Shaping a nanobody against an aldolase surface

How can a binder cover greasy side chains while satisfying the charges beside them? This site on a ribulose-5-phosphate 4-epimerase/fuculose-1-phosphate aldolase from Actinomycetes mixes nonpolar helical surface with glutamate, arginines and a stretch of strand. Burying the nonpolar parts is generally favorable, but polar groups that lose their water need new partners. All structures and outcomes here are computed, and none comes from an experiment.

Target sequence: MSPTGEQRSREELANAARSLFSRGLTHGSTGNVSVRSGEQILVTPTGVSLGRVEPDALSVIDAAGRHIDGPAPTKEAFLHAAVLRARPDANAVVHTHSTYSAAVSDLEARYPAVAVTR

Starting nanobody: QVQLVESGGGPVEAGGSLRLSCAASGRTSDDLIVAWFRQAPGKEREFLSVLLLADDATSIADSVKGRFTMSRDPAKITVYLQMNGLKPEDTAVYYCAADRLGSLSPSLGGDDFTDWGQGTQVTVSS

Predicted starting complex, target first:
């Protein structure tokens, strides 16, 4: 992933996270989202509301779910990485306590094949 | 449905070791994930570790990293939690839980796992 492509992915992830929050699909610091970025995975940090996620404050993990860069990732980072390994056609993972169909529709508009977890 | 039976709990002295087993049966599949949790009296359930059957990848909670490890019998769906250097604060009921990796994968907070064992008591004396 080129630096311009990574920045675009960061902005898209942050916008998707805010959209999920503004629609009431998450609350507090629950919910977490990840997207592929080259050989790495961008993921929301631990303890941060999806409504407050910033593109420059995302966590970076590897395919095994190990923290590489940025703030400490969501506690679900291992499962995000596992879902992306198991679903090579998926480019994003959403974990929320919300209605499944609403979350999927939002992200499918931005990324091919979204995996949703609860 | 996956049926889960824990075993291997009991009393142990501080500094000692135990190996817990979780035998899985029923509708098992390659996308199964198995996790260990524990719950001490008056405390919330705590995630300890997870193992993915598809590739044997594991993750261990920071609070027990270096002391606990998770593995499985490759010939059967029996999952183990090896606990070393046990402390009185490890006293709890230990549960295994199972679900599937995919569209309804559980959170590591525990409440979303579909199938649960009945638990096995671990009591660590000082």
């Amino acid at each position: 992933m080129s630096p311009t492509g990574e920045q675009r992915s960061r902005e898209e992830l942050a916008n998707a996270a805010r959209s999920l929050f503004s629609r009431g699909l998450t609350h507090g610091s629950t919910g977490n989202v990840s997207v592929r970025s080259g050989e790495q995975i961008l993921v929301t940090p631990t303890g941060v509301s999806l409504g407050r996620v910033e593109p420059d404050a995302l966590s970076v993990i590897d395919a095994a779910g190990r923290h590489i860069d940025g703030p400490a990732p969501t506690k679900e980072a291992f499962l995000h990485a596992a879902v992306l390994r198991a679903r090579p056609d998926a480019n994003a993972v959403v974990h929320t306590h919300s209605t499944y169909s609403a979350a999927v529709s939002d992200l499918e508009a931005r990324y091919p094949a979204v995996a949703v977890t609860r | 449905q996956v049926q889960l039976v824990e075993s291997g709990g009991g009393p142990v002295e501080a500094g000692g070791s135990l190996r817990l087993s979780c035998a899985a049966s029923g509708r098992t599949s390659d996308d199964l994930i198995v996790a260990w949790f524990r719950q001490a009296p008056g405390k919330e359930r705590e995630f300890l570790s997870v193992l993915l059957l598809a590739d044997d990848a594991t993750s261990i909670a920071d609070s027990v990293k270096g002391r606990f490890t998770m593995s499985r019998d490759p010939a059967k769906i029996t999952v183990y939690l090896q606990m070393n250097g046990l402390k009185p604060e490890d006293t709890a009921v230990y549960y295994c839980a199972a679900d599937r990796l995919g569209s309804l994968s559980p959170s590591l907070g525990g409440d979303d796992f579909t199938d649960w064992g009945q638990g096995t008591q671990v009591t660590v004396s000082s």

Numbering runs sequentially along each chain, with no antibody numbering scheme. In the starting model, the nanobody's CDR2 loop gathers around target Phe78, and its Asp55 forms a salt bridge with target Arg85. CDR3 reaches across the helical surface to target Arg118. Mutations are always in the binder, and each variant is built from and compared with the best design so far.

1. What does Ala57→Arg do in CDR2, where the small alanine rests against target Phe78? Predicted affinity is lower, so the starting design stays. The arginine still meets Phe78, but the binder sits in a different pose. A long, charged side chain probably cannot occupy the alanine's place without shifting the interface.

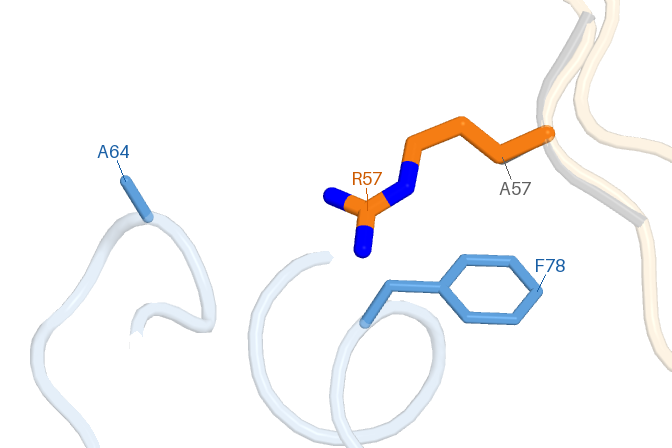
Ala57→Arg near target Ala64 and Phe78, with the old binder overlaid on the new pose, the old side chain gray, the new one orange and target residues blue. Only one of the repeated predictions is pictured each time, with dashes for its possible hydrogen bonds; some don't hold up in repeat predictions, and the text doesn't count them.

2. How does Leu108→Gln fare in CDR3? The leucine lies against target Leu79, and its backbone hydrogen-bonds to target Glu76. The mutation is predicted to be severely damaging and is dropped. No reliable binding arrangement emerges. Glutamine retains the backbone groups, so the likely problem is a polar amide replacing a nonpolar partner for Leu79.

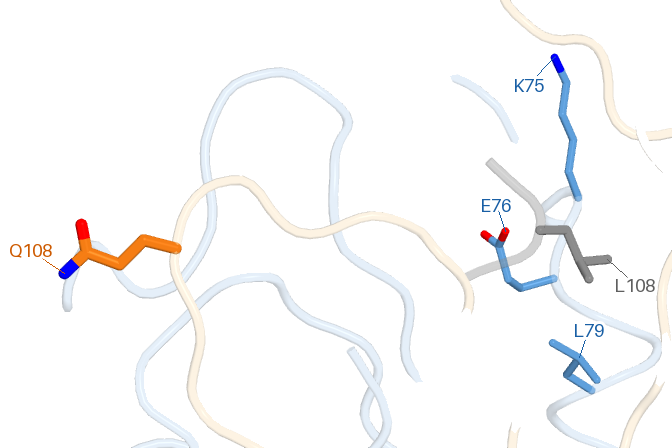
Leu108→Gln, overlaid on the earlier pose, with target Lys75, Glu76 and Leu79.

3. What follows from Thr58→Val + Leu101→Arg? Thr58 in CDR2 only grazes target Phe78, while Leu101 in CDR3 covers target Ala82 and Val83. Predicted affinity is far lower, and neither mutation is kept. The binder cannot be placed with confidence. Putting a charge on that nonpolar patch is a plausible cause, although the valine may contribute.

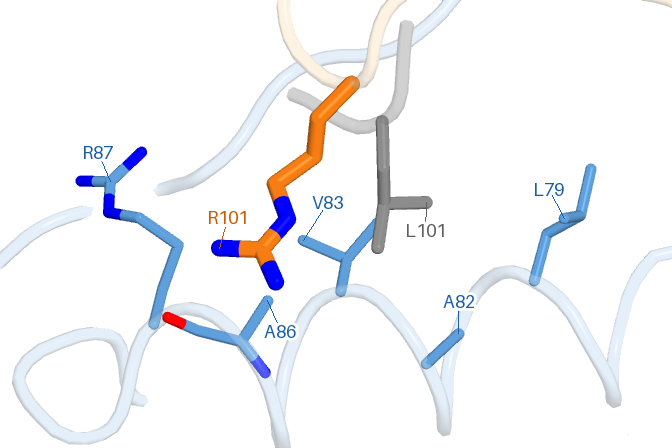
Leu101→Arg, overlaid on the earlier pose, with target Leu79, Ala82, Val83, Ala86 and Arg87.

4. And Thr58→Val + Leu101→Met, at those same positions beside target Phe78, Ala82 and Val83? This pair is predicted to be damaging and is set aside. Val58 still only brushes Phe78. Met101 holds Ala82 but loses Val83, and the backbone hydrogen bond from binder Ser105 to target Arg118 disappears. With valine common to variants 3 and 4, methionine appears less disruptive than arginine, though the remaining loss could come from either mutation.

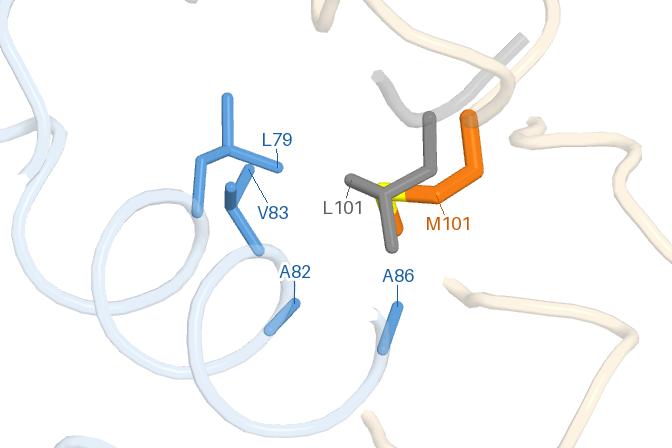
Leu101→Met with target Leu79, Ala82, Val83 and Ala86.

5. What is the effect of Ser59→Gly, which removes a CDR2 side chain lying against target Phe78? Predicted affinity is much lower, and serine stays. The variant has no dependable pose. Glycine may both leave a gap beside the ring and loosen the binder's backbone.

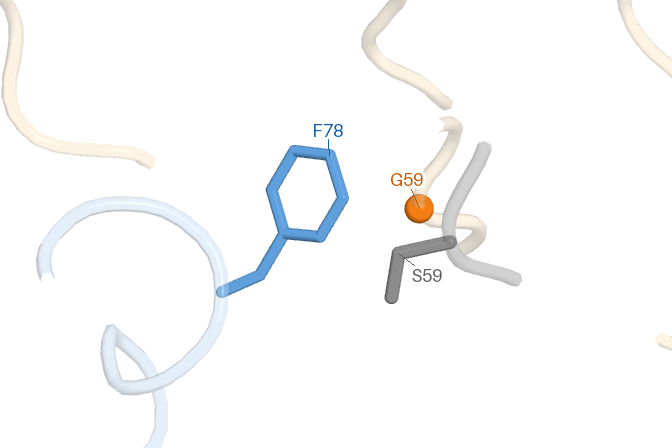
Ser59→Gly with target Phe78.

6. Where does Ser107→Tyr + Gly109→Leu lead? In CDR3, Ser107 lightly touches target Glu76, His95 and Arg118, and Gly109 skims Glu76. The pair is predicted to be highly damaging and is discarded. The complex becomes too uncertain to read contacts from. Either larger side chain could crowd the target, and the loop may need glycine's flexibility.

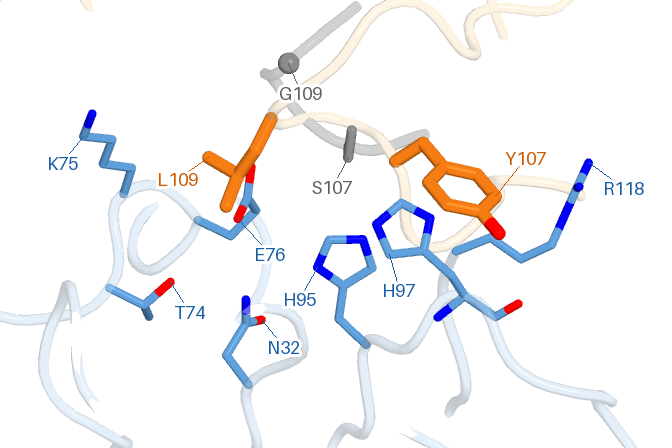
Ser107→Tyr + Gly109→Leu, overlaid on the earlier pose, with target residues including Lys75, Glu76, His95 and Arg118.

7. How about Leu108→Tyr + Asp112→Arg? Leu108 contacts target Glu76 and Leu79, while Asp112, also in CDR3, lies against target Arg118. Predicted affinity is sharply lower, so the starting design remains. No trustworthy pose is found. Tyrosine may be too bulky for the leucine's space, and the new arginine may repel Arg118, but the effects cannot be separated.

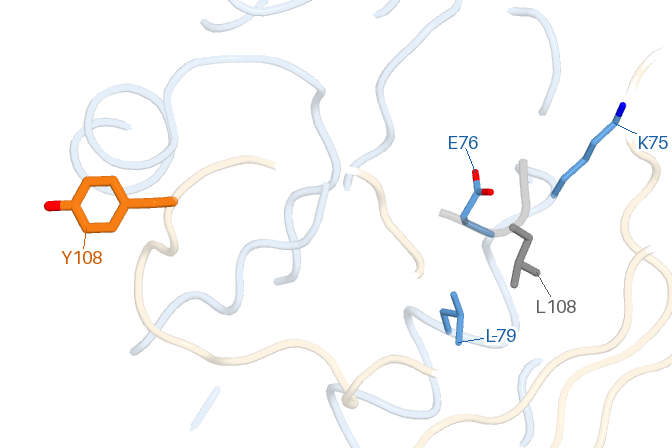
Leu108→Tyr, overlaid on the earlier pose, with target Lys75, Glu76 and Leu79.

8. What comes of Thr58→Ser + Asp112→Ser, replacing residues that graze target Phe78 and lean on target Arg118, respectively? The pair is predicted to be advantageous, and this becomes the best design so far. Ser58 remains marginal, while Ser112 hydrogen-bonds with Arg118, involving backbone on both sides. Binder Leu104 gains target Tyr100 and Val116, Leu101 trades target Val83 for Ala86, and Ser105 loses its packing against target Thr117. A small hydroxyl side chain may let CDR3 settle better around Arg118, but neither mutation is tested alone.

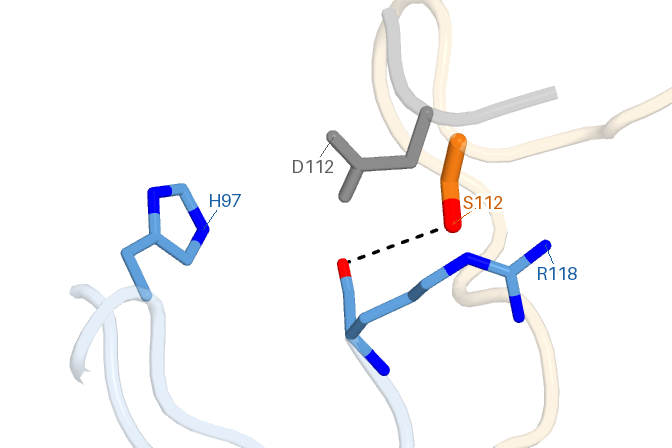
Asp112→Ser with target His97 and Arg118.

9. What does Asp99→Gly + Pro106→Ser do to CDR3? In the best design so far, Asp99 forms a salt bridge with target Arg118, and Pro106 makes glancing contact with target Leu79, Thr117 and Arg118. Predicted affinity is far lower, and both mutations are dropped. The binder's position is left unresolved. Losing the charge pair, the proline's rigidity or both could be responsible.

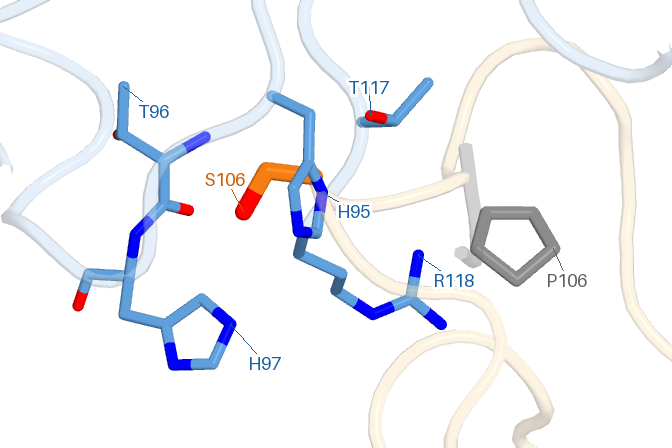
Pro106→Ser, overlaid on the earlier pose, with target His95, Thr96, His97, Thr117 and Arg118.

10. What about Pro106→Ser alone, changing just the residue that skims target Leu79, Thr117 and Arg118? It is predicted to be severely damaging, so proline stays. Again there is no convincing pose. Such light contacts hardly explain the loss, suggesting that proline's ring holds the loop in shape. Because this mutation suffices, variant 9 says little about Asp99.

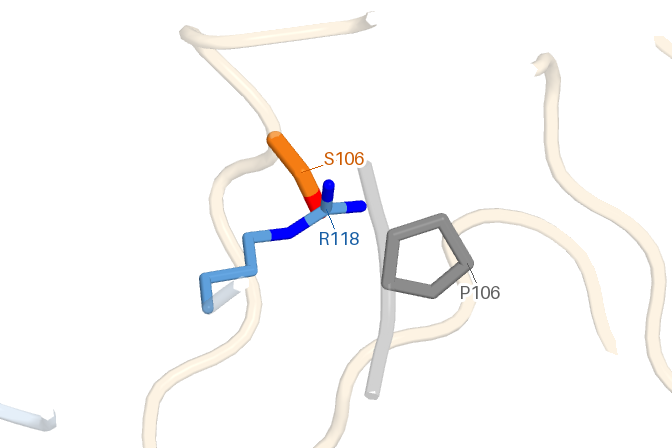
Pro106→Ser, overlaid on the earlier pose, with target Arg118.

11. How does the design respond to Phe113→Tyr, at a CDR3 residue with no persistent target contact? Predicted affinity is much lower, and phenylalanine is retained. The variant cannot be reliably positioned. Interface contacts do not explain this; perhaps the added hydroxyl disturbs how the loop folds against the nanobody.

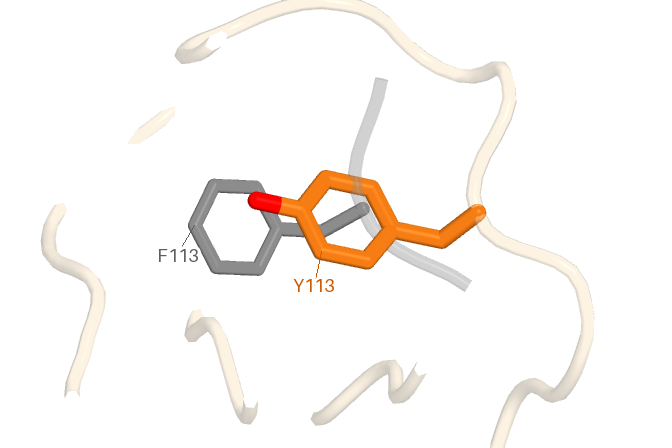
Phe113→Tyr, with no target residue near enough to draw.

12. What happens with Leu101→Trp, where leucine now covers target Ala82 and Ala86? The mutation is predicted to be strongly damaging and is not kept. No well-defined complex results. Tryptophan is largely nonpolar, but its broad, rigid rings are probably too big for this spot.

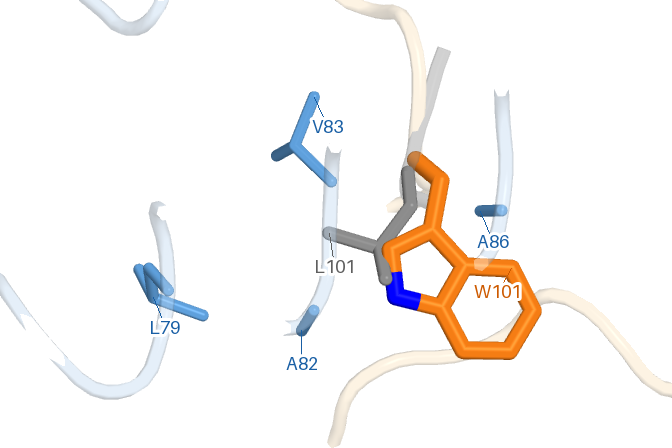
Leu101→Trp, overlaid on the earlier pose, with target Leu79, Ala82, Val83 and Ala86.

13. How does Pro106→Ala + Leu108→Ile turn out? Pro106 brushes target Leu79, Thr117 and Arg118, while Leu108 rests against target Glu76 and Leu79 and bonds to Glu76 through its backbone. Predicted affinity is far lower, leaving variant 8 in place. The pose is uncertain. Removing proline could be enough, as in variant 10, so isoleucine's own effect is unknown.

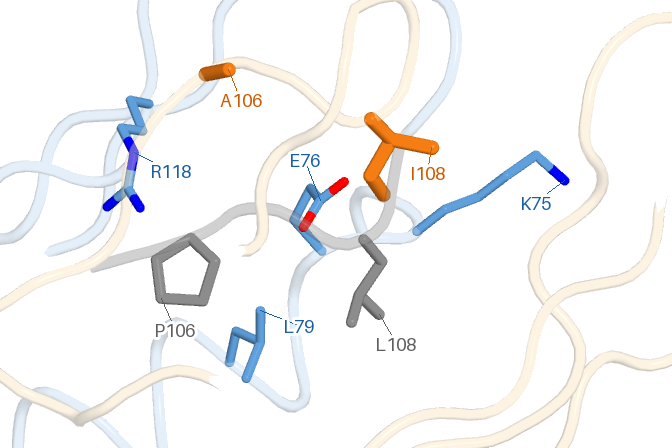
Pro106→Ala + Leu108→Ile, overlaid on the earlier pose, with target Lys75, Glu76, Leu79 and Arg118.

14. What results from Ser59→Ile + Ser112→Lys? Ser59 sits against target Phe78, and Ser112 hydrogen-bonds with target Arg118. The combination is predicted to be very damaging and is abandoned. It yields no credible placement of the binder. Isoleucine might crowd Phe78, while lysine, like the arginine in variant 7, brings positive charge toward Arg118. Either could account for the loss.

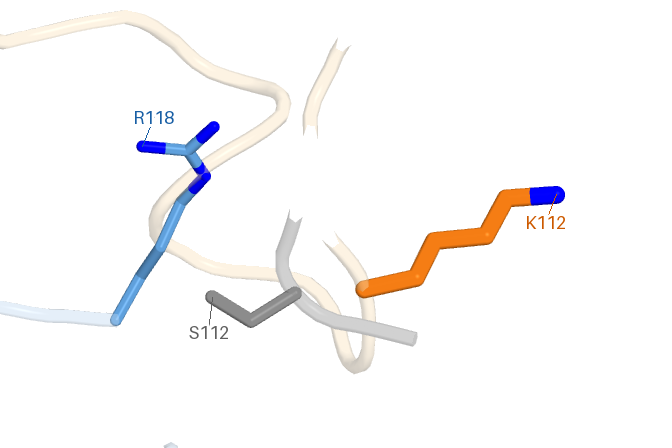
Ser112→Lys, overlaid on the earlier pose, with target Arg118.

15. What about Ser112→Asn + Thr114→Asp, replacing CDR3 residues that both hydrogen-bond with target Arg118? Predicted affinity is lower, and variant 8 stands. Asn112 only grazes target His97 and Arg118, and Asp114 makes no lasting contact. The salt bridge from binder Asp99 to Arg118 also goes. Binder Leu52 loses target Ala82, and Leu101 shifts from target Ala86 back to Val83. The pair seems to unsettle the polar network around Arg118, despite adding a complementary charge.

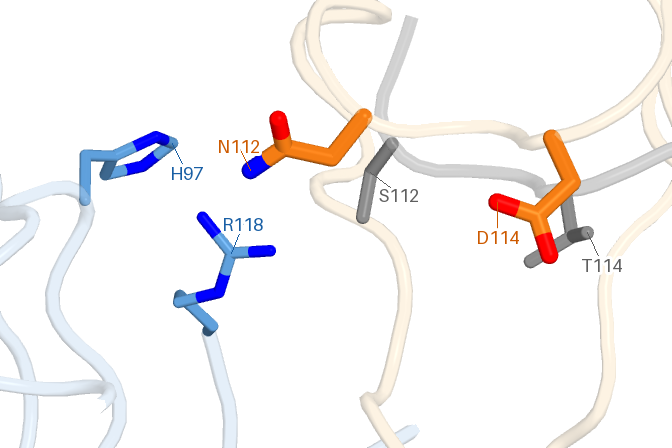
Ser112→Asn + Thr114→Asp with target His97 and Arg118.

16. What does Leu101→Ile do, changing the branching of the side chain over target Ala82 and Ala86? Predicted affinity is higher, and the mutation is kept. Ile101 gives up Ala82 but reaches target Val83 and Ala86 together. Its compact shape, branched close to the backbone, probably suits this patch better than leucine or the longer and bulkier alternatives.

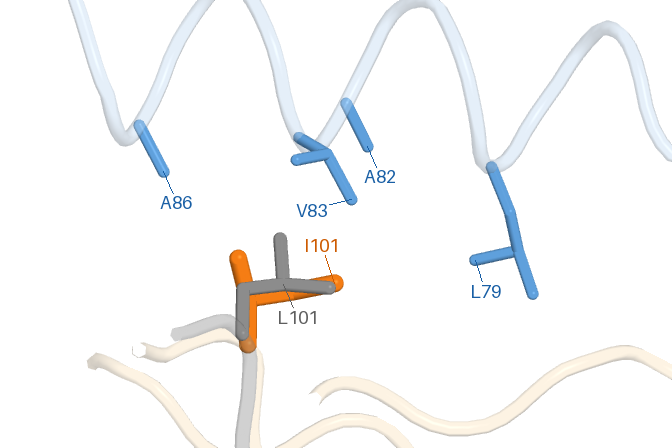
Leu101→Ile with target Leu79, Ala82, Val83 and Ala86.

The best design overall is variant 16, carrying Thr58→Ser + Leu101→Ile + Asp112→Ser. Its predicted affinity is far higher than the starting design's, although confidence in the modelled interface is only moderate.

Final nanobody: QVQLVESGGGPVEAGGSLRLSCAASGRTSDDLIVAWFRQAPGKEREFLSVLLLADDASSIADSVKGRFTMSRDPAKITVYLQMNGLKPEDTAVYYCAADRIGSLSPSLGGDSFTDWGQGTQVTVSS

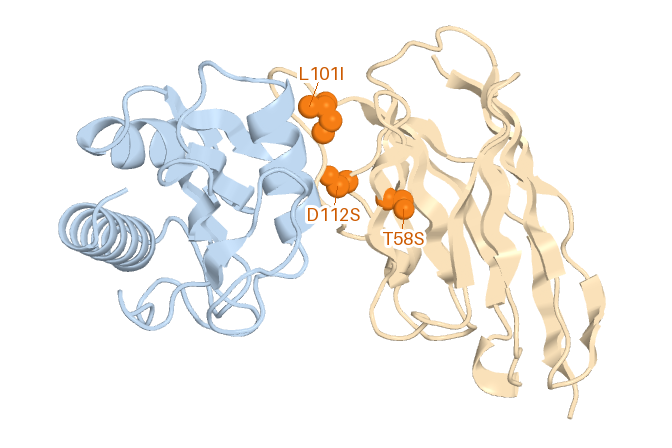
The whole final complex, with the target pale blue, the binder pale orange and side chains that differ from the start as orange spheres.

What does this target want from a binder? On its helical surface, the predictions favor closely fitting side chains. Binder Val50, Leu52, Ala57 and Ser59 surround target Phe78, with Asp55 pairing with target Arg85 nearby. Positions 57 and 59 appear to suit small residues, though glycine at 59 is disfavored. Target Val83 and Ala86 are best served by isoleucine at binder position 101, and target Leu79 by leucine at 108, whose backbone also bonds to target Glu76. Binder Leu104 adds nonpolar contact with target Tyr100 and Val116.

Around target Arg118, the predictions favor a polar network: a salt bridge from binder Asp99, backbone pairing from Ser105 that extends to target Val116, and hydrogen bonds from the small hydroxyl-bearing residues Ser107, Ser112 and Thr114. They also favor retaining binder Pro106 and Phe113, which probably support the loop's shape despite little or no target contact. They argue against bulky or polar replacements on the nonpolar patches and, more tentatively because those mutations come in pairs, against enlarging binder positions 107 and 109 or placing positive charge beside target Arg118.